Biochemist: The starting design is a nanobody against a response regulator transcription factor from Phocaeicola plebeius.

The target sequence, possibly a single domain, is: MLKSADINELTLAIQTILKGGQYLCKRFKTILNRMQTEEQIKEQLTLREMEVLQAIAKGFNTREIADLLHVSNNTIETHRKSLMSKLEARNAVDLVLKAINLGIIPLDSK

The nanobody sequence is: QVQLQESGGGLVQAGGSLRLSCAASGNISSIYVMGWYRQAPGKEREFVAAINRRGNILYADSVKGRFTISRDNAKNTVYLQMNSLKPEDTAVYYCASGSRHYWGQGTQVTVSS

Co-folded model of the target and the binder:
Amino acid sequence: MLKSADINELTLAIQTILKGGQYLCKRFKTILNRMQTEEQIKEQLTLREMEVLQAIAKGFNTREIADLLHVSNNTIETHRKSLMSKLEARNAVDLVLKAINLGIIPLDSK
Amino acid sequence: QVQLQESGGGLVQAGGSLRLSCAASGNISSIYVMGWYRQAPGKEREFVAAINRRGNILYADSVKGRFTISRDNAKNTVYLQMNSLKPEDTAVYYCASGSRHYWGQGTQVTVSS
């Protein structure tokens, strides 16, 4: 998760590289890659896919989500497959963990 | 057959609170999700909150932090506590089962400025 302090670190890393020649810190590259990945994936998710993902993260199963969204079970399964593909997830647990790690959905707070 | 009866609607000032109730009766063994939906004049019905038998809860983004859904299994009743109400919360609120076969008649909530 990137905060204003992380943005200041990015600025300092750029300045350091300019002063030190070709030095590019590993932390700067890691932060930049993470920011690009999160934004790209968020832009690829449809509104419906985001709704399905949020329900999965809260422990709702396919039938429950289909009922909540007034669509067929097959429609929800299609959305789940699309989510699995877009987030490169192997199962529902992996899907939720990857979504949290990417910042697409928040960490669970009670 | 399942029957759903909403209650608790009314007129309230902005910033106020209301508690809606949805009592389920009849052959309720097949109900695994109960939820609240609302419909403002001229708009489509939208999801508000849902709770399943395991106690998992989902809220629409527009109500998170202000509304709380809960259930009383002994009374087969689901509650929606609505706090910090806004004029845009004005709507007819419907209780529905997860099977989509059963809807209540709705209860009016009006939030004045």

How does it sit?

Structural biologist: It covers a stretch of helix and loop. Numbering sequentially along each chain, its CDR1 meets target Arg63 and Glu64, CDR2 covers Lys58 to Phe60, and CDR3 reaches Asp67 and His70. Framework Tyr37 and Phe47 meet target Leu68, and Trp103 lies against His70. All structures and binding effects here are computed and would need testing at the bench.

Biochemist: What does p.Leu58Phe do in CDR2?

Structural biologist: The modelled interaction gets weaker. Binder Leu58 rests against target Ala55 and Phe60, whereas the variant has no reliable placement. A rigid aromatic ring may fit this hydrophobic patch less well than a branched chain.

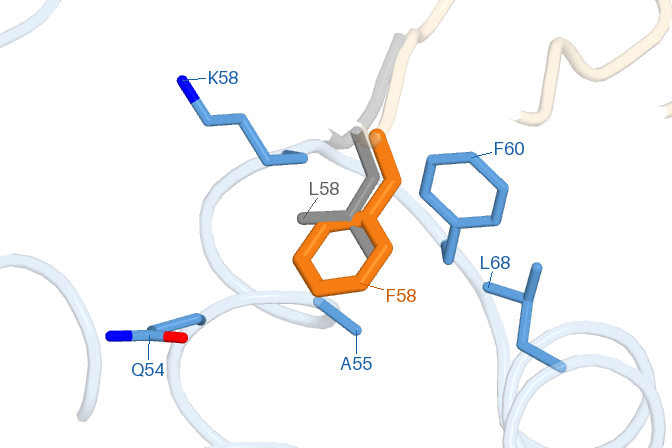
The p.Leu58Phe substitution near target Ala55 and Phe60, with the old side chain gray, the new one orange and target residues blue. Only one of the repeated predictions is pictured each time, with dashes for its possible hydrogen bonds; the text follows the consensus of the predictions, so the two can differ.

Biochemist: And p.Asn56Leu, in the same loop?

Structural biologist: That is a poorer predicted binder. Asn56 lies along target Lys58, Gly59 and Phe60 and hydrogen-bonds to the Lys58 backbone. Leucine's side chain cannot make that bond, which may be why the binding mode becomes uncertain.

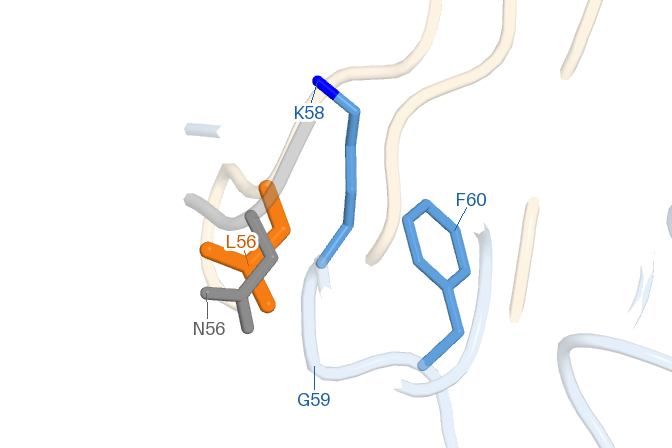
The p.Asn56Leu substitution beside target Lys58, Gly59 and Phe60.

Biochemist: What about p.Asn52Tyr with p.Ile57Phe?

Structural biologist: The modelled interaction weakens. Both original CDR2 residues only graze the target, Asn52 at Gly59, Phe60 and Glu64, and Ile57 at Lys58 and Phe60. The rings might crowd the loop, but with no dependable pose, neither can be singled out.

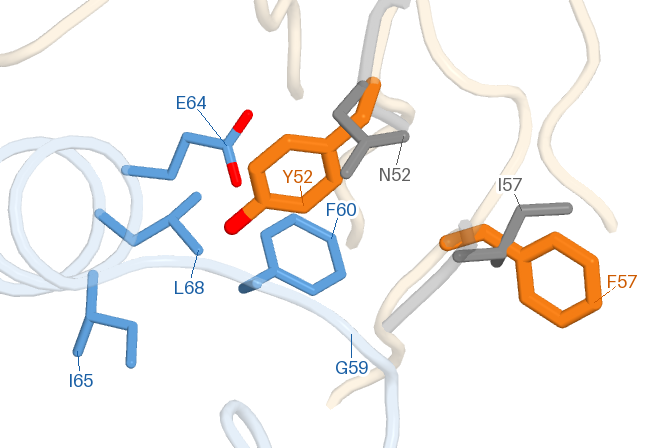
The p.Asn52Tyr and p.Ile57Phe variant overlaid on the parent's pose, near target Gly59, Phe60 and Glu64.

Biochemist: How do p.Asn52Thr, p.Arg54Gly and p.Gly98Ser fare?

Structural biologist: They give a poorer predicted binder, with no settled orientation. Arg54 in CDR2 forms a salt bridge with target Glu64 and a hydrogen bond to the Gly59 backbone, and glycine has no side chain for either. That is a plausible cause, though Asn52 and CDR3's Gly98, which brushes target Asp67, change too.

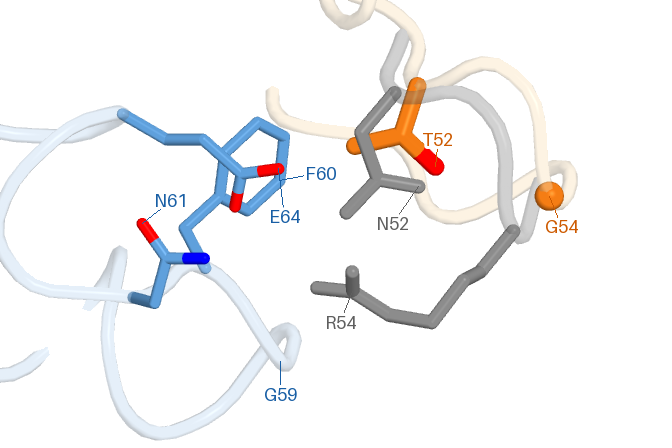
The p.Asn52Thr and p.Arg54Gly substitutions overlaid on the parent's pose, near target Gly59, Phe60 and Glu64.

Biochemist: Suppose the design has p.Tyr32Phe, p.Asn52Arg and p.Arg54Trp.

Structural biologist: The modelled interaction is weaker, and its geometry is unclear. Tyr32, which leans on target Arg63 from CDR1, loses its hydroxyl, while tryptophan cannot form Arg54's salt bridge. Arginine at 52 apparently fails to compensate, although the effects can't be separated.

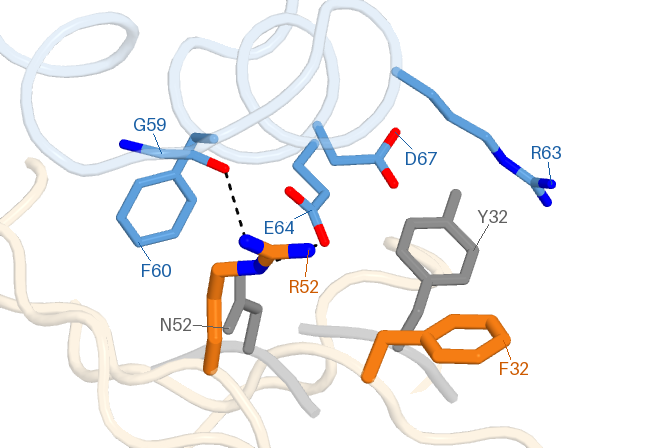
The p.Asn52Arg and p.Tyr32Phe substitutions near target Phe60, Arg63 and Glu64.

Biochemist: What happens with p.Val33Tyr and p.Leu58Ile?

Structural biologist: Predicted binding is about the same. Val33 in CDR1 touches target Glu64, while tyrosine meets Asp67 instead. Ile58 keeps target Ala55 and Phe60 and adds Lys58. Binder Tyr32 and Asn52 gain contacts, including a hydrogen bond from Asn52 to target Gly59, but Asn56 loses its own bond, so the changes may cancel. The parent sequence stays.

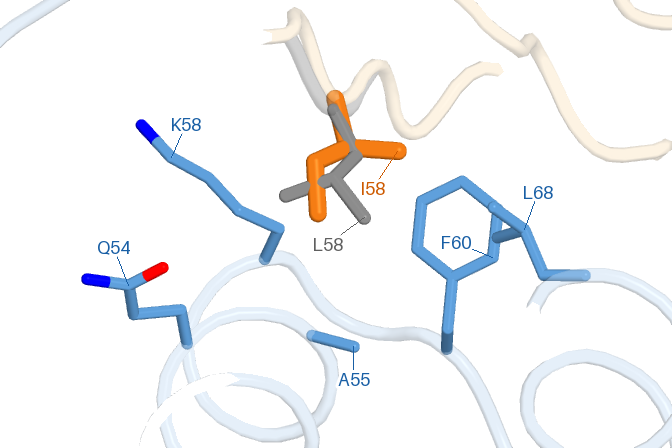
The p.Leu58Ile substitution near target Ala55, Lys58 and Phe60.

Biochemist: And p.Tyr32Ile, p.Ser99Gly and p.Arg100Glu together?

Structural biologist: The modelled interaction hardly changes, so they are not kept. Ile32 spreads across target Arg63, Glu64 and Asp67. In CDR3, Gly99 preserves serine's backbone hydrogen bond to Asp67, which needs no side chain, but Glu100 loses arginine's contact with target His70.

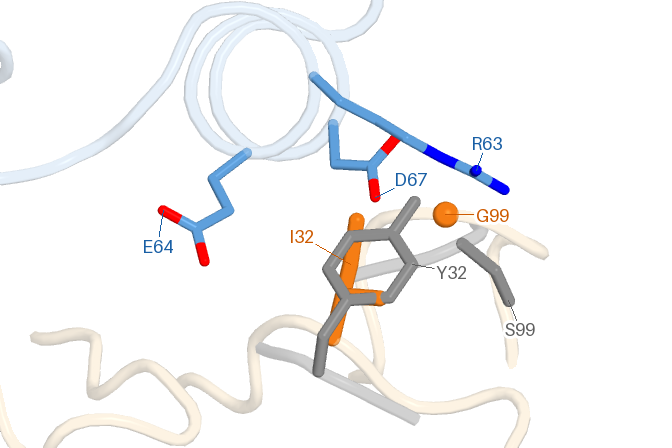
The p.Tyr32Ile and p.Ser99Gly substitutions near target Arg63, Glu64 and Asp67.

Biochemist: What does p.Leu58Ala give?

Structural biologist: A poorer predicted binder that cannot be placed with confidence. Alanine probably leaves target Ala55 and Phe60 poorly covered. Since phenylalanine also does worse and isoleucine is tolerated in its paired design, this position seems to suit a medium-sized aliphatic chain.

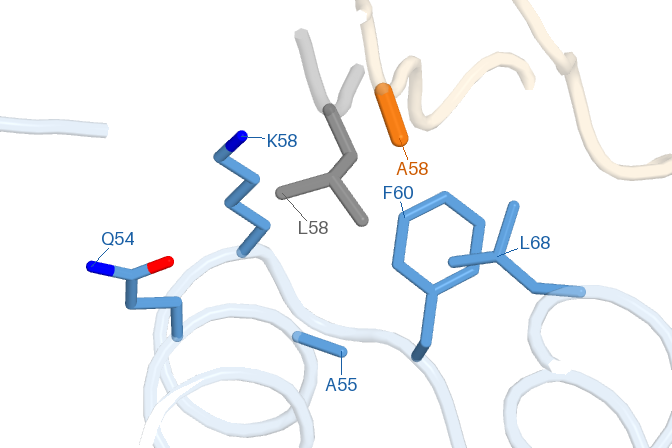
The p.Leu58Ala substitution near target Ala55 and Phe60.

Biochemist: What if p.Val33Tyr comes with p.Ala50Tyr?

Structural biologist: The modelled interaction gets weaker. Ala50 in CDR2 nestles against target Phe60 and Leu68, and the variant has no clear pose. Tyr33 is tolerated alongside Ile58, so I suspect crowding at 50, or between the two tyrosines.

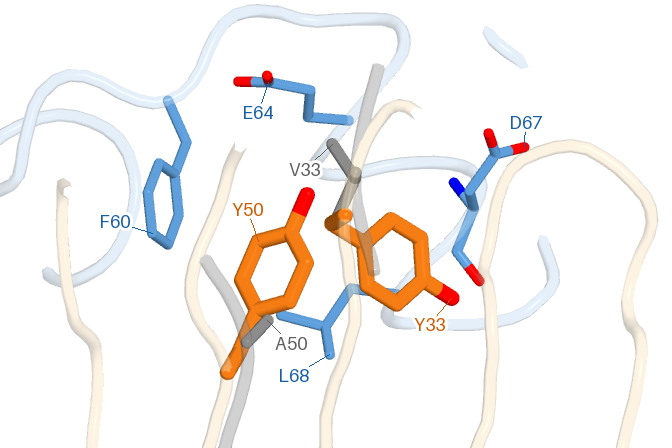
The p.Val33Tyr and p.Ala50Tyr substitutions near target Phe60, Glu64, Asp67 and Leu68.

Biochemist: How about p.Tyr32Trp alone?

Structural biologist: It is a comparable predicted binder and is not carried forward. The larger ring keeps target Arg63 and reaches Asp67, but binder Lys64 now sits near target Lys58. Repulsion between them might offset the added contact.

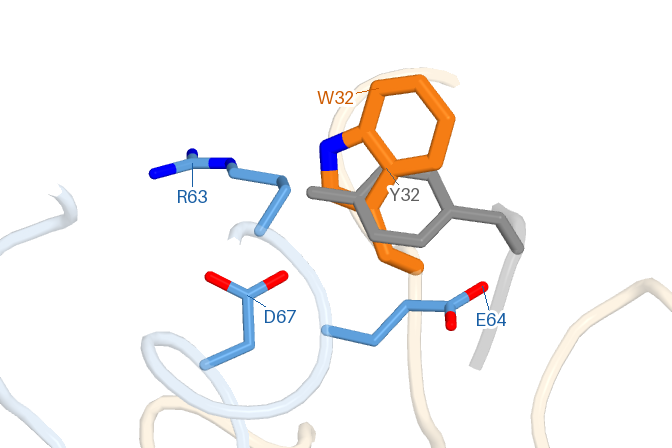
The p.Tyr32Trp substitution near target Arg63, Glu64 and Asp67.

Biochemist: And p.Gly98Asp?

Structural biologist: The modelled interaction is essentially unchanged, and the parent sequence stands. Where glycine skims target Asp67, aspartate puts like charges close together. Binder Tyr32 gains contact with Asp67 and Val33 loses Glu64. The contacts don't explain why the charge costs so little.

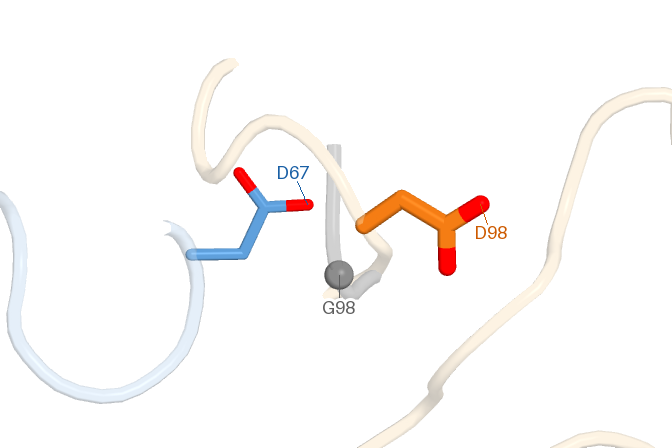
The p.Gly98Asp substitution beside target Asp67.

Biochemist: What does p.Tyr32His do?

Structural biologist: The modelled interaction gets stronger. Histidine still lies against target Arg63 and now also hydrogen-bonds to it. A neutral imidazole can accept a bond from arginine, and the compact ring may position its acceptor better than tyrosine does. This becomes the parent sequence.

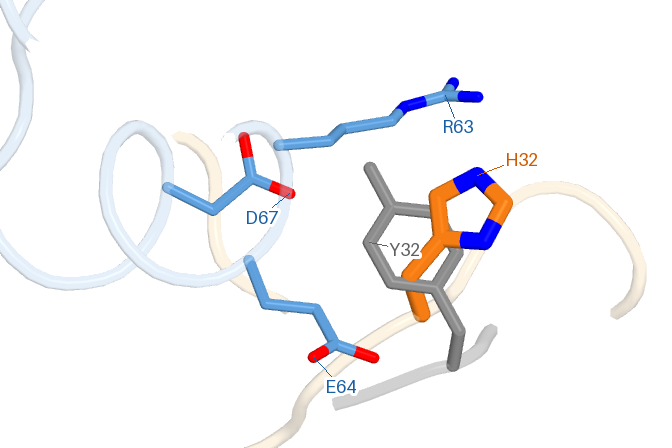
The p.Tyr32His substitution near target Arg63, Glu64 and Asp67.

Biochemist: On that background, what about p.Met34Ile with p.Ser99Pro?

Structural biologist: The pair makes a better predicted binder, and both join the parent sequence. Ser99 only grazes target Asp67 in this background, whereas proline sits against it and may stiffen CDR3. Neither residue at CDR1 position 34 steadily touches the target, but an indirect contribution remains possible.

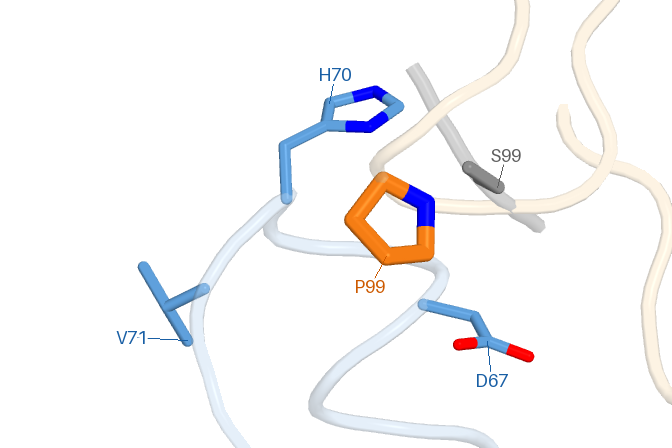
The p.Ser99Pro substitution near target Asp67, His70 and Val71.

Biochemist: Then p.Val33Ala, p.Ile57Thr and p.His101Gly?

Structural biologist: The modelled interaction strengthens, and all three are carried forward. Ala33 keeps the contacts valine has in the parent sequence, with target Phe60, Glu64 and Leu68, and adds a backbone hydrogen bond to Asp67. Thr57 stays peripheral, and CDR3's Gly101 brushes target His70, where histidine has no steady contact.

Binder His32 and Gly98 also gain backbone bonds to Asp67, and Leu58 reaches target Lys58, while Tyr37 loses contact with His70 and Pro99 with Asp67. Smaller side chains may let the main chain approach more closely, but no substitution is isolated.

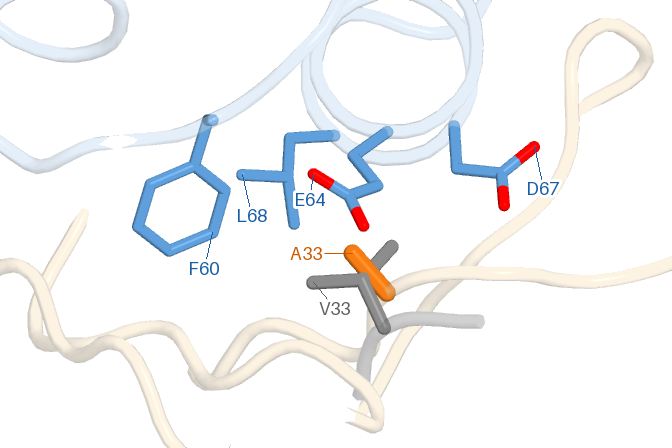
The p.Val33Ala substitution near target Phe60, Glu64, Asp67 and Leu68.

Biochemist: How does a design with p.Ala50Leu, p.Asn52Asp and p.Ser97Lys do?

Structural biologist: It is a much poorer predicted binder, with no trustworthy pose. Asn52 now touches target Phe60 and hydrogen-bonds to Glu64, which would probably repel aspartate. Leucine may overfill Ala50's space against Phe60 and Leu68, and lysine adds bulk where CDR3's Ser97 skims target Asp67 and His70. Any of these could contribute.

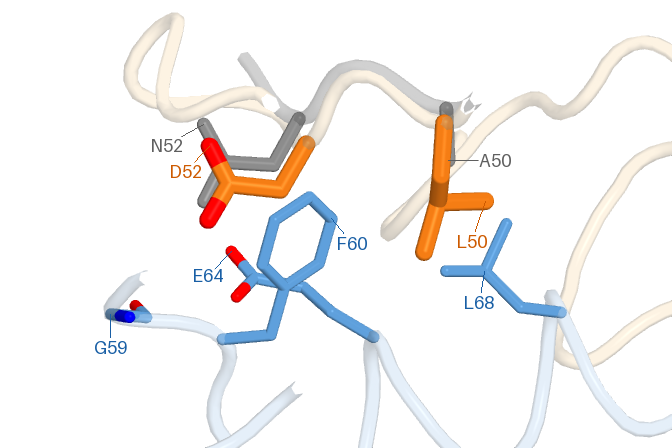
The p.Asn52Asp and p.Ala50Leu substitutions overlaid on the parent's pose, near target Phe60, Glu64 and Leu68.

Biochemist: What about p.His32Arg with p.Gly98Met?

Structural biologist: The modelled interaction gets far weaker, and the placement is uncertain. His32 lies against target Arg63, Glu64 and Asp67, while Gly98 makes backbone hydrogen bonds with Asp67 and His70. Arginine might repel Arg63, and methionine might disturb the close approach. Aspartate is tolerated at 98 in the starting design, so glycine need not be essential.

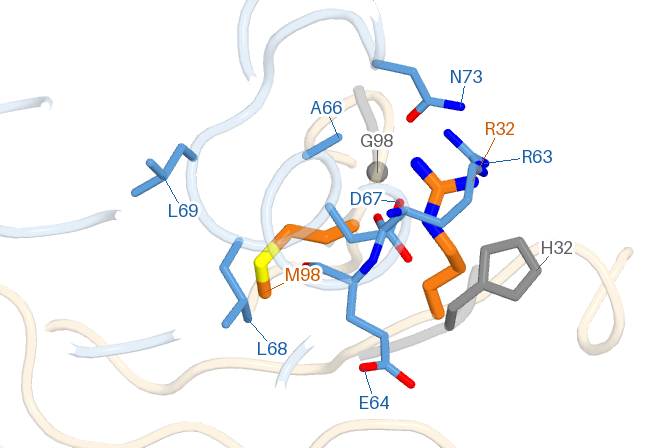
The p.His32Arg and p.Gly98Met variant overlaid on the parent's pose, near target Arg63, Glu64 and Asp67.

Biochemist: And p.Ile28Thr with p.Arg100Pro?

Structural biologist: Predicted binding stays about level, so neither is kept. Position 28 in CDR1 has no steady target contact either way. Pro100 just reaches target His70, which Arg100 no longer engages, and Pro99 settles against target Val71. These additions seem too marginal to matter.

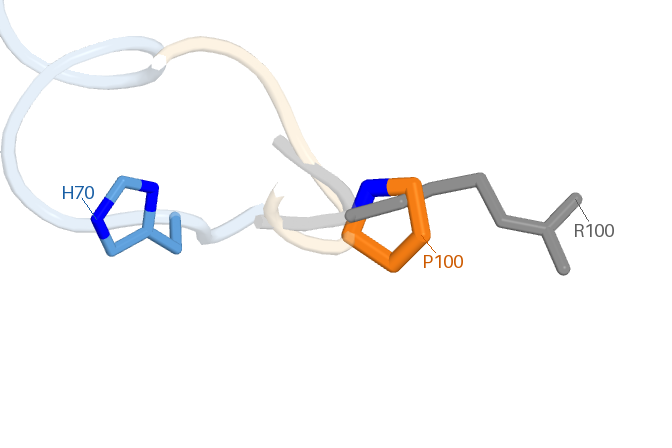
The p.Arg100Pro substitution beside target His70.

Biochemist: Which design is best overall?

Structural biologist: The one combining p.Tyr32His, p.Val33Ala, p.Met34Ile, p.Ile57Thr, p.Ser99Pro and p.His101Gly. It is a far better predicted binder than the start, with a confidently modelled interface.

Its sequence is: QVQLQESGGGLVQAGGSLRLSCAASGNISSIHAIGWYRQAPGKEREFVAAINRRGNTLYADSVKGRFTISRDNAKNTVYLQMNSLKPEDTAVYYCASGPRGYWGQGTQVTVSS

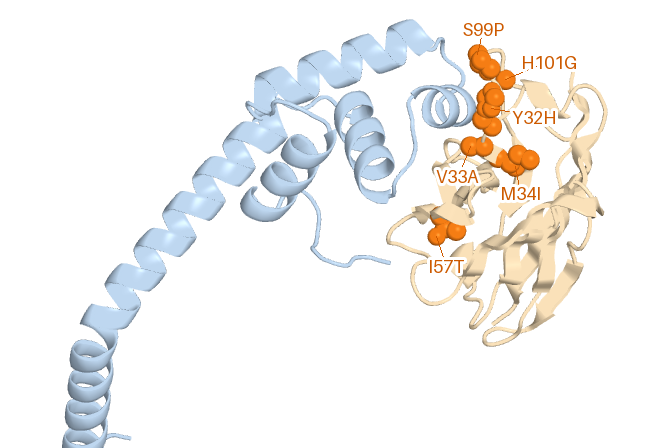
The whole final complex, with the target pale blue, the binder pale orange and side chains that differ from the start as orange spheres.

Biochemist: So what does this target want from a binder?

Structural biologist: The predictions favor a close fit around target Phe60, Glu64, Asp67 and Leu68. Against the hydrophobic patch, that means a small residue at binder position 50 and a medium aliphatic one at 58. Polar side chains line its edge: Asn52 and Arg54 engage target Glu64, while Arg54, Asn56 and Tyr37 bond to the target backbone at Gly59, Lys58 and Leu68, respectively.

Histidine is favored at binder position 32, beside target Arg63. Its backbone joins those of Ala33 and Gly98 in bonding to Asp67, while Pro99 pairs its backbone with target Val71 and Trp103 rests against His70.

The predictions argue against phenylalanine or alanine at binder position 58 and leucine at 56. More tentatively, since these substitutions come in combinations, they disfavor bulk at 50, losing Arg54, replacing Asn52 with a bulky or acidic residue, and long side chains at 32 and 98 together.